Interviewer: The target, an ankyrin repeat domain-containing protein, mixes exposed aromatic and aliphatic side chains with charged ones. How does a binder cover the greasy patches without stranding those charges away from water?

The target is: MALLLGCQTNYQSTENTKNQEAEEESNMKEQYFQAAEQGDVAKLKEVIEAGIDINVTDDEGRTAAMIATYANKPEAVKLLIEKGINIDLRDNMQNNPFLYAGAEGYLEILKLTIEAGADPSLLNRYGGTALIPAAEHGHIDVIKELVENTEVDVNHINNLGWTALLEPIILSDGGEKQQDTIQILIQHGADVNIPDNDGVTPLAHAKTKRFTEIVEILQRAGAE

The starting 63-residue minibinder is: MTDEERKKEAEALYKELKKANKPKLRLPEGITLEESIKKIKTFLEKGNYLGAYVIAKRAYENI

Here is the predicted structure of the unmutated complex.
Amino acid sequence: MALLLGCQTNYQSTENTKNQEAEEESNMKEQYFQAAEQGDVAKLKEVIEAGIDINVTDDEGRTAAMIATYANKPEAVKLLIEKGINIDLRDNMQNNPFLYAGAEGYLEILKLTIEAGADPSLLNRYGGTALIPAAEHGHIDVIKELVENTEVDVNHINNLGWTALLEPIILSDGGEKQQDTIQILIQHGADVNIPDNDGVTPLAHAKTKRFTEIVEILQRAGAE
Amino acid sequence: MTDEERKKEAEALYKELKKANKPKLRLPEGITLEESIKKIKTFLEKGNYLGAYVIAKRAYENI
Repeated sequence: MALLLGCQTNYQSTENTKNQEAEEESNMKEQYFQAAEQGDVAKLKEVIEAGIDINVTDDEGRTAAMIATYANKPEAVKLLIEKGINIDLRDNMQNNPFLYAGAEGYLEILKLTIEAGADPSLLNRYGGTALIPAAEHGHIDVIKELVENTEVDVNHINNLGWTALLEPIILSDGGEKQQDTIQILIQHGADVNIPDNDGVTPLAHAKTKRFTEIVEILQRAGAE
Repeated sequence: MTDEERKKEAEALYKELKKANKPKLRLPEGITLEESIKKIKTFLEKGNYLGAYVIAKRAYENI
């Protein structure tokens, strides 16, 4: 039975138009995020010029800049910043491009975020600055960028009671990267005596782990 | 928490992390779950029970 063909046709035509627009927006959003992940600058430009909300997020709360950061695609991050993306937005893990680039050692992306005005005092979900995980992992070039070219607090204490100096002593093997990290941090004002929440000093930790080179570095800097 | 308690908890969490079978999962601190699992094992072998426990707990919160 053709129930009110004109009315049903108009309703179905309007509903089909809304469904087509929703599907087209979903496809554009998928292309946008895929281009960000692949570092496809040309496709990013195309999608942005077609009118996508540059700040749209996926189901994980990630902007295109955050997706490009996870994939280490600095040219995509650069374009998105130039096009006015909000680089400060946090995803569901409380990361943004600045925080994650520091933690992962992505120097090019880190520099782009600093140039875009990233706040070095921003804290990750563990209460730490970007410097703390960079120090843990021994990302020397990132550590230098942060301590030389930002006002990051070298002595900031995270939710575990750990500083950038202390975390690599506890969470590493005491190798050459961590030794170099500790020397750089001391050179830039790290207090060698800030203990963990149990009152255990960096020197005590290093001695317990028999990190002989780190013990010597700390002692030369006045550790007790 | 004692070192024996840290060891026990880290060993339990290590088993759970391996069961998750998500080795390429990126953790907030910038490493994969597979890398984190290897670090936990190394710390347990070397008697770094504080490090093992903290890394295991952080990883577990994200699986």

Designer: Each substitution alters that balance. Every structure and effect here is predicted, and nothing is measured.

Interviewer: Binder loop residue Arg26 forms a salt bridge with target Glu104, while Gly51 in helix 3 grazes target Ile170 and Leu171. How does R26Y+G51I alter recognition?

Designer: Predicted recognition worsens, and no reliable pose emerges. Lost charge pairing or crowding at position 51 could be responsible.

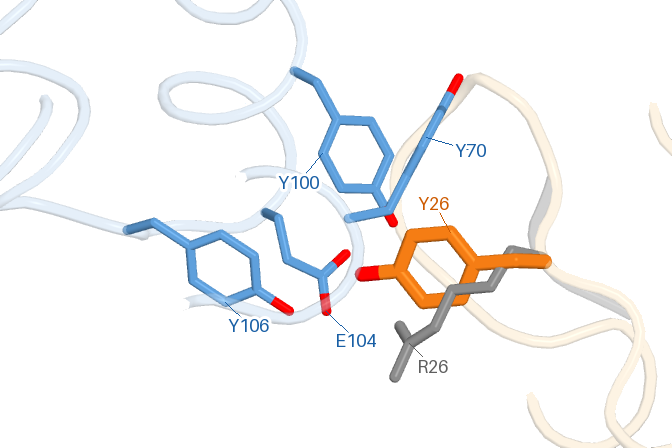
R26Y overlaid on the earlier pose, with the old side chain gray, the new one orange, and target residues including Tyr100 and Glu104 blue. Only one of the repeated predictions is pictured each time, with dashes for its possible hydrogen bonds; the text follows the consensus of the predictions, so the two can differ.

Interviewer: In binder helix 3, Leu50 rests against target Trp162 and Ile170, and Val54 against target Leu160 and Trp162. Is binding better after L50I+V54Q?

Designer: No, it's predicted to be worse, with the placement uncertain. Altered branching and a polar amide may suit this hydrophobic patch poorly.

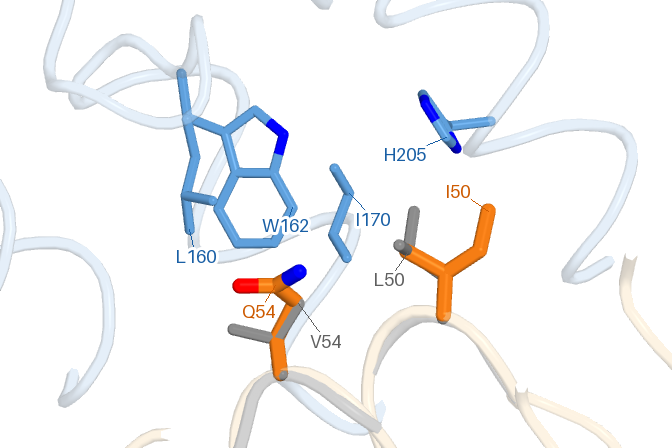
L50I+V54Q overlaid on the earlier pose, near target Leu160, Trp162 and Ile170.

Interviewer: Binder loop residue Ile31 brushes target Glu104 and His137. Arg58, in helix 3, lies against target Tyr126 and pairs with Glu167. Is I31L+R58H harmful or helpful?

Designer: Harmful, in the model. Without a dependable pose, I can only suspect that histidine lacks arginine's reach and charge.

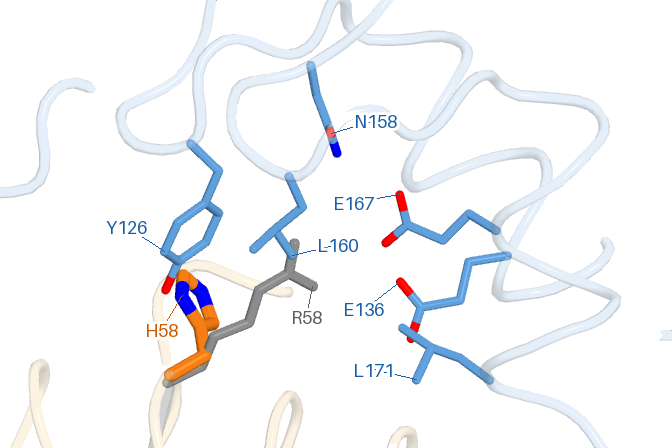
R58H overlaid on the earlier pose, near target Tyr126 and Glu167.

Interviewer: G51W+V54E changes the binder residues beside target Leu171 and Trp162. Does this variant show enhanced affinity?

Designer: No, predicted affinity is diminished, and the pose is unresolved. Tryptophan may not fit, and burying glutamate among hydrophobic groups is usually costly.

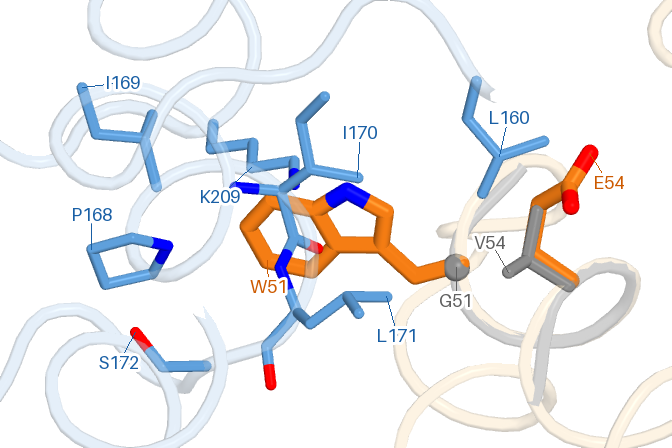
G51W+V54E overlaid on the earlier pose, near target Leu160, Ile170 and Leu171.

Interviewer: I31D+R58N revisits the binder positions facing target His137 and Glu167. Is binding preserved, improved or reduced?

Designer: Reduced, by prediction. No trustworthy pose shows why, though neutral asparagine cannot keep the salt bridge.

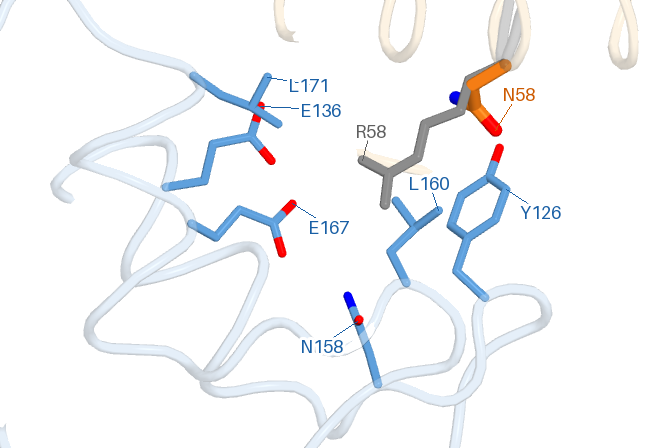
R58N overlaid on the earlier pose, near target Tyr126 and Glu167.

Interviewer: Binder Leu50 meets target Trp162 and Ile170, while Asn62, in helix 3, touches target Met93 and hydrogen-bonds to Arg125. Does L50V+N62Q reduce binding?

Designer: Yes, computed binding falls, again without a clear pose. Valine may be too short, or glutamine too long. The starting design remains the current lead.

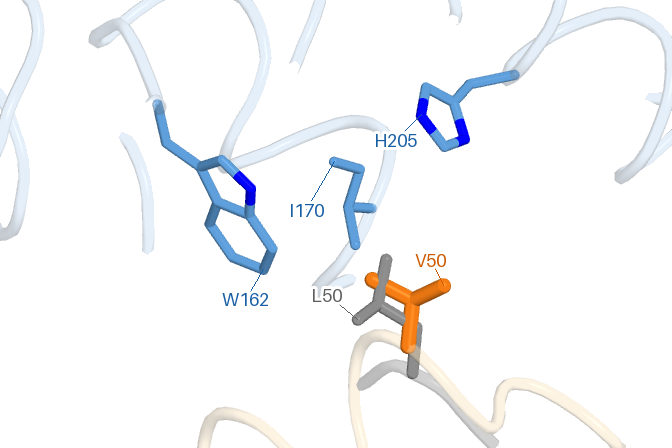
L50V beside target Trp162, Ile170 and His205.

Interviewer: In the binder loop, Leu27 skims target Tyr100. Binder Glu29 packs against and hydrogen-bonds to target Tyr126, with a backbone hydrogen bond to His137. How does L27D+E29Y alter recognition?

Designer: Predicted recognition improves greatly, and both substitutions carry forward. Tyr29 nestles against target Ala103, Tyr126, Pro133 and His137 and hydrogen-bonds to Asn124. Asp27 only grazes target Met93, while binder Pro28 gains a backbone hydrogen bond to target Asn95. The ring plausibly fills a hollow, but its contribution isn't isolated.

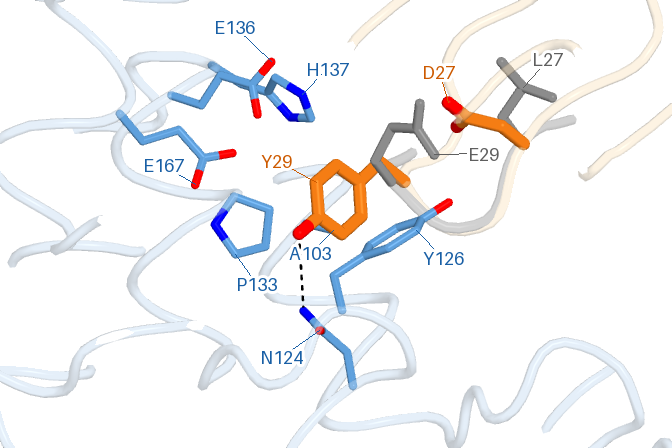
L27D+E29Y with target Asn124, Tyr126, Pro133 and His137.

Interviewer: Binder Arg26 still pairs with target Glu104, and Ile31 now rests on target His137. Is binding better after R26H+I31D?

Designer: Better, yes, as modelled, making this the current lead. His26 lies against target Tyr70 and makes a backbone hydrogen bond to Asn95, which binder Pro28 gives up. Asp31 hydrogen-bonds to target His137, although close to the like-charged Glu136. Binder Tyr29 gains a hydrogen bond to target Glu167, so the loop's resettling may outweigh that repulsion.

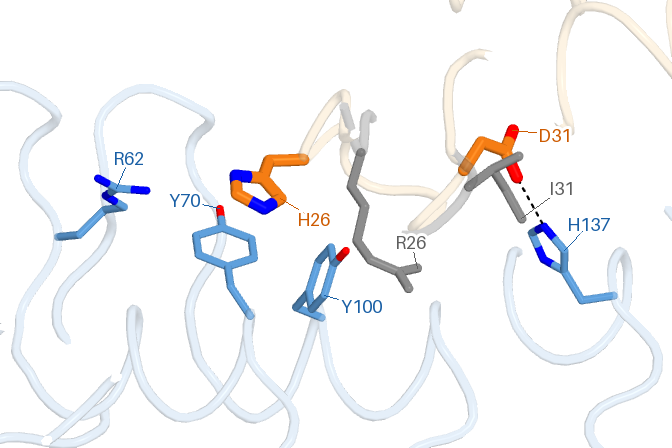
R26H+I31D near target Tyr70 and His137, with the old binder overlaid on the new pose.

Interviewer: Binder loop residue Asn48 hydrogen-bonds to the backbone of target Ile170. Binder Asn62 touches target Met93 and bonds to Arg125 and Tyr126. Is N48Q+N62Q harmful or helpful?

Designer: Harmful, the prediction says. Gln48 rests on target Lys209 instead, and Gln62 keeps only the Tyr126 bond. The longer amides probably overshoot their partners.

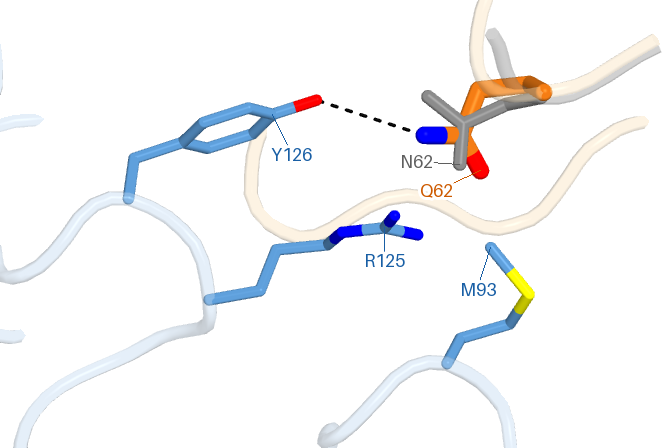
N62Q beside target Met93, Arg125 and Tyr126.

Interviewer: Binder Tyr29 contacts target Tyr126, Pro133, Glu136, His137 and Glu167. Phe43, in helix 2, covers target Leu171 and Ser172. Does Y29G+F43L enhance affinity over the current lead?

Designer: No, expected affinity is diminished. Both replacements make only glancing contact, suggesting that they leave surface uncovered.

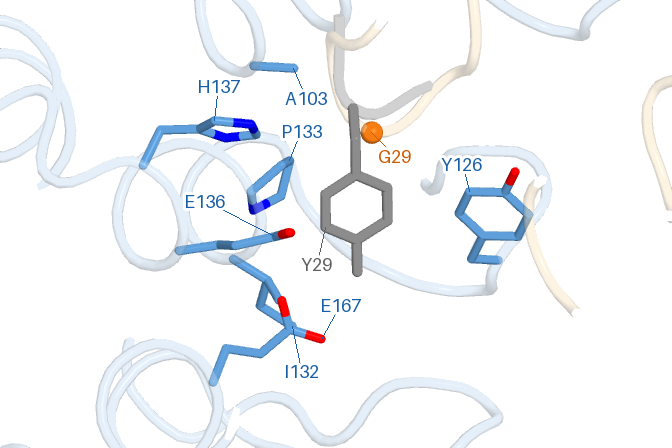
Y29G among target Tyr126, Pro133 and His137.

Interviewer: Binder loop residue Lys24 brushes target Tyr70, and Asp31 bonds to target His137 near Glu136. Is binding preserved, improved or reduced following K24L+D31Q?

Designer: Sharply reduced, in the prediction. Leu24 finds no lasting partner, and Gln31 rests on His137 without the hydrogen bond. Binder Tyr29 swaps its packing on that histidine for a backbone bond. These shifts don't readily explain so large a drop.

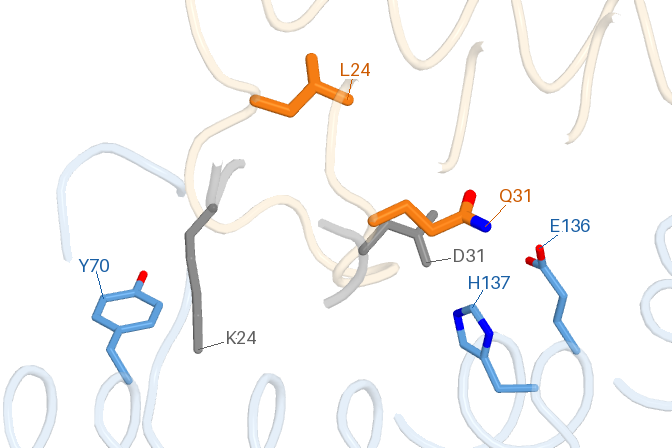
K24L+D31Q with target Tyr70, Glu136 and His137.

Interviewer: Y29R+N62P replaces the binder ring beside target Pro133 and the amide bonded to target Arg125 and Tyr126. Does it reduce binding?

Designer: Yes, modelled binding falls steeply. Arg29 touches only target Tyr126, and Pro62 has no stable contact. Lost packing could contribute, as could proline's tendency to disturb helices.

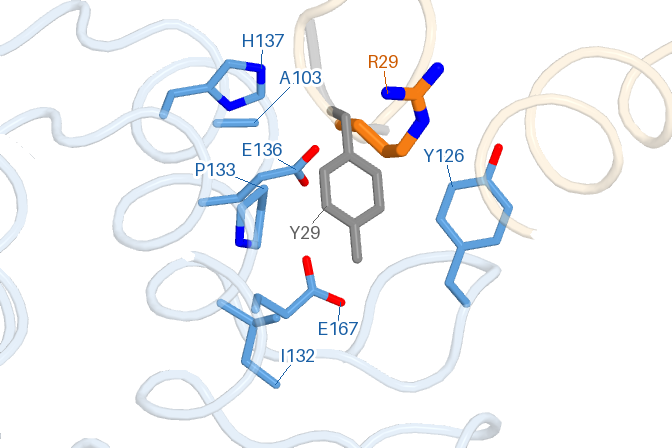
Y29R among target Tyr126, Glu136 and Glu167.

Interviewer: Binder His26 meets target Tyr70 and Asn95, while Lys46, in helix 2, has no consistent target partner. How does H26Q+K46H alter recognition?

Designer: Predicted recognition worsens. Gln26 keeps both contacts and His46 stays unengaged, so the contacts leave this unexplained.

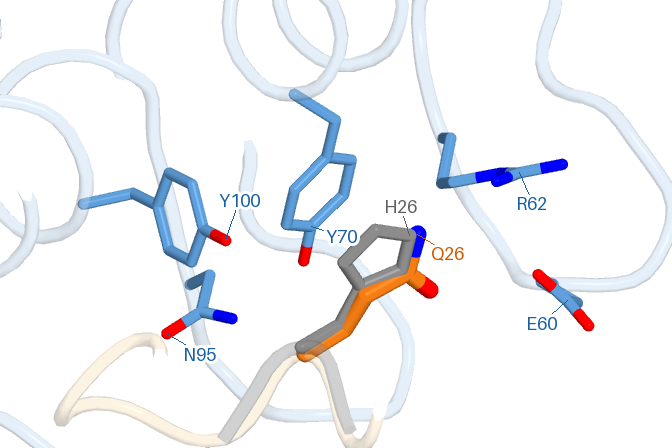
H26Q near target Tyr70, Asn95 and Tyr100.

Interviewer: H26R+K41R changes that same histidine, plus binder Lys41 in helix 2, which lacks a regular target contact. Is binding better?

Designer: Far better, by prediction, and both substitutions join the current lead. Arg26 keeps the backbone bond to target Asn95 and lies against Tyr100, without its original salt bridge. Binder Lys24 and Leu25 gain packing on target Glu60, and binder Met1 a backbone bond to target Asp198. Binder Asp31 loses both its hydrogen bond and its like-charge encounter. Arginine may suit the remodelled loop, though Arg41, still unengaged, could contribute indirectly.

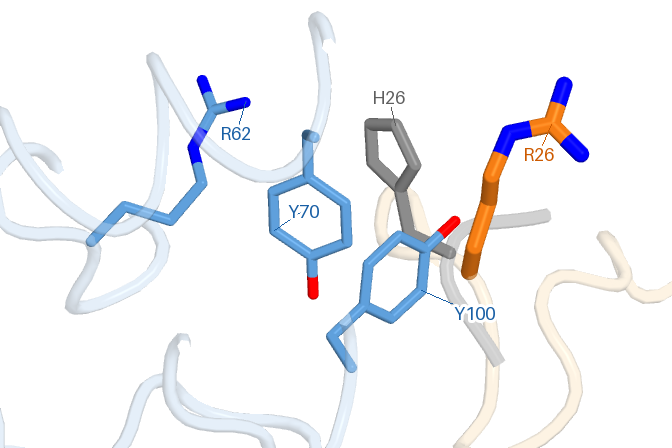
H26R near target Arg62, Tyr70 and Tyr100.

Interviewer: Binder Asp27 now hydrogen-bonds to target Tyr126. Glu61, in helix 3, touches that ring and makes a backbone bond to target Arg125. Is D27K+E61M harmful or helpful?

Designer: Very harmful, in the model, and no credible pose remains. Removing two acids may upset the polar network around those target residues.

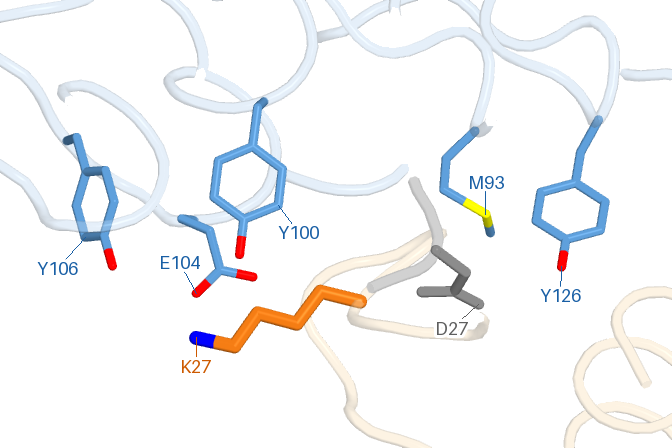
D27K near target Met93, Tyr100 and Tyr126.

Interviewer: Binder Tyr29 still spans target Tyr126 through to Glu167, and Phe43 covers target Leu171. Does Y29L+F43I enhance affinity?

Designer: No, computed affinity is greatly diminished, and the pose shifts. Leu29 contacts target Ala103, Tyr126 and Pro133 but cannot supply the hydroxyl bond to Glu167. Ile43 scarcely reaches Leu171. Hydrophobicity alone seems insufficient at one or both positions.

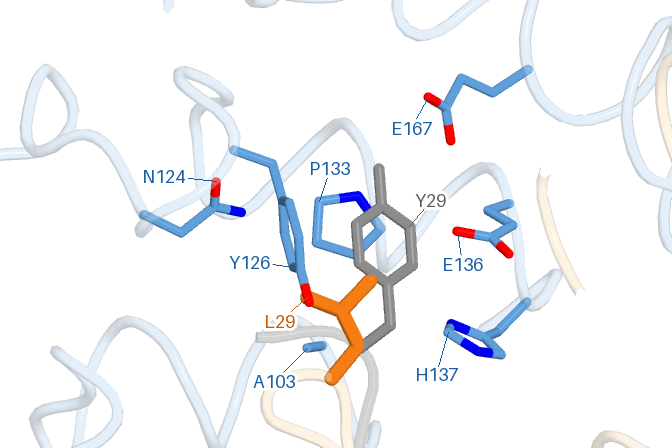
Y29L among target Ala103, Tyr126, Pro133 and Glu167.

Interviewer: Binder loop residue Pro23 grazes target Met93, and Arg26 engages target Asn95 and Tyr100. Is binding preserved, improved or reduced following P23V+R26N?

Designer: Predicted binding is greatly reduced. Val23 has no steady partner, and Asn26 keeps the Asn95 bond but moves to target Tyr70. Binder Met1 and Arg6 both lose target Asp198. Losing proline's rigidity or arginine's reach may unsettle the wider interface.

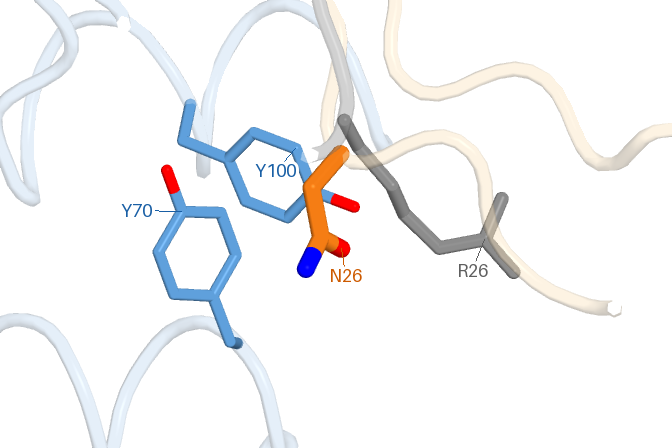
R26N beside target Tyr70 and Tyr100.

Interviewer: Which design comes out best overall?

Designer: The H26R+K41R variant, with a confident modelled interface and predicted binding far better than the start. Its net changes are L27D+E29Y+I31D+K41R, since position 26 returns to arginine.

Its sequence is: MTDEERKKEAEALYKELKKANKPKLRDPYGDTLEESIKKIRTFLEKGNYLGAYVIAKRAYENI

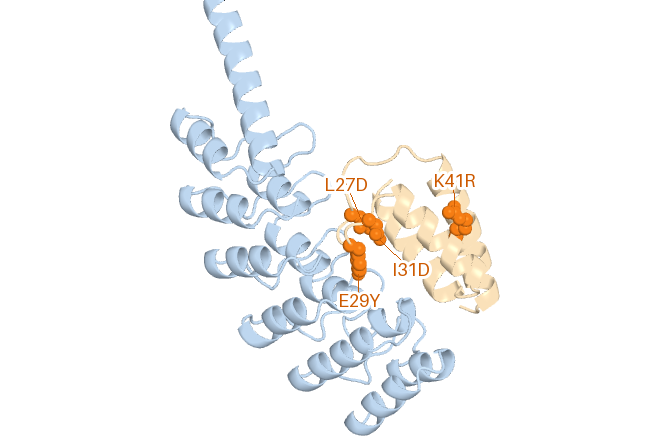
The whole final complex, with the target pale blue, the binder pale orange, and side chains that differ from the start as orange spheres.

Interviewer: What does this target want from a binder?

Designer: The predictions favor a closely fitted loop beside a hydrophobic helical face, although paired substitutions make each individual preference an inference.

In the binder loop, they favor tyrosine at 29, its ring against target Tyr126, Pro133 and His137 and its hydroxyl available to Glu167. Binder Asp27 and Pro28 also embrace target Tyr126, Leu25 covers the area around target Met93, and the long Arg26 reaches target Tyr100.

On the helices, they favor aromatic Phe43 and aliphatic Leu50, Val54 and Ile55 over the target's Trp162, Ile170 and Leu171 patch. Binder Arg6 and Arg58 supply positive charge for target Asp198 and Glu136, and the short amide of Asn62 bonds to target Arg125 and Tyr126.

They disfavor variants that remove the binder's rings at 29 and 43, add bulk at 51, make 54 polar, shorten 58, reverse the charge at 27, or put glutamine or proline at 62.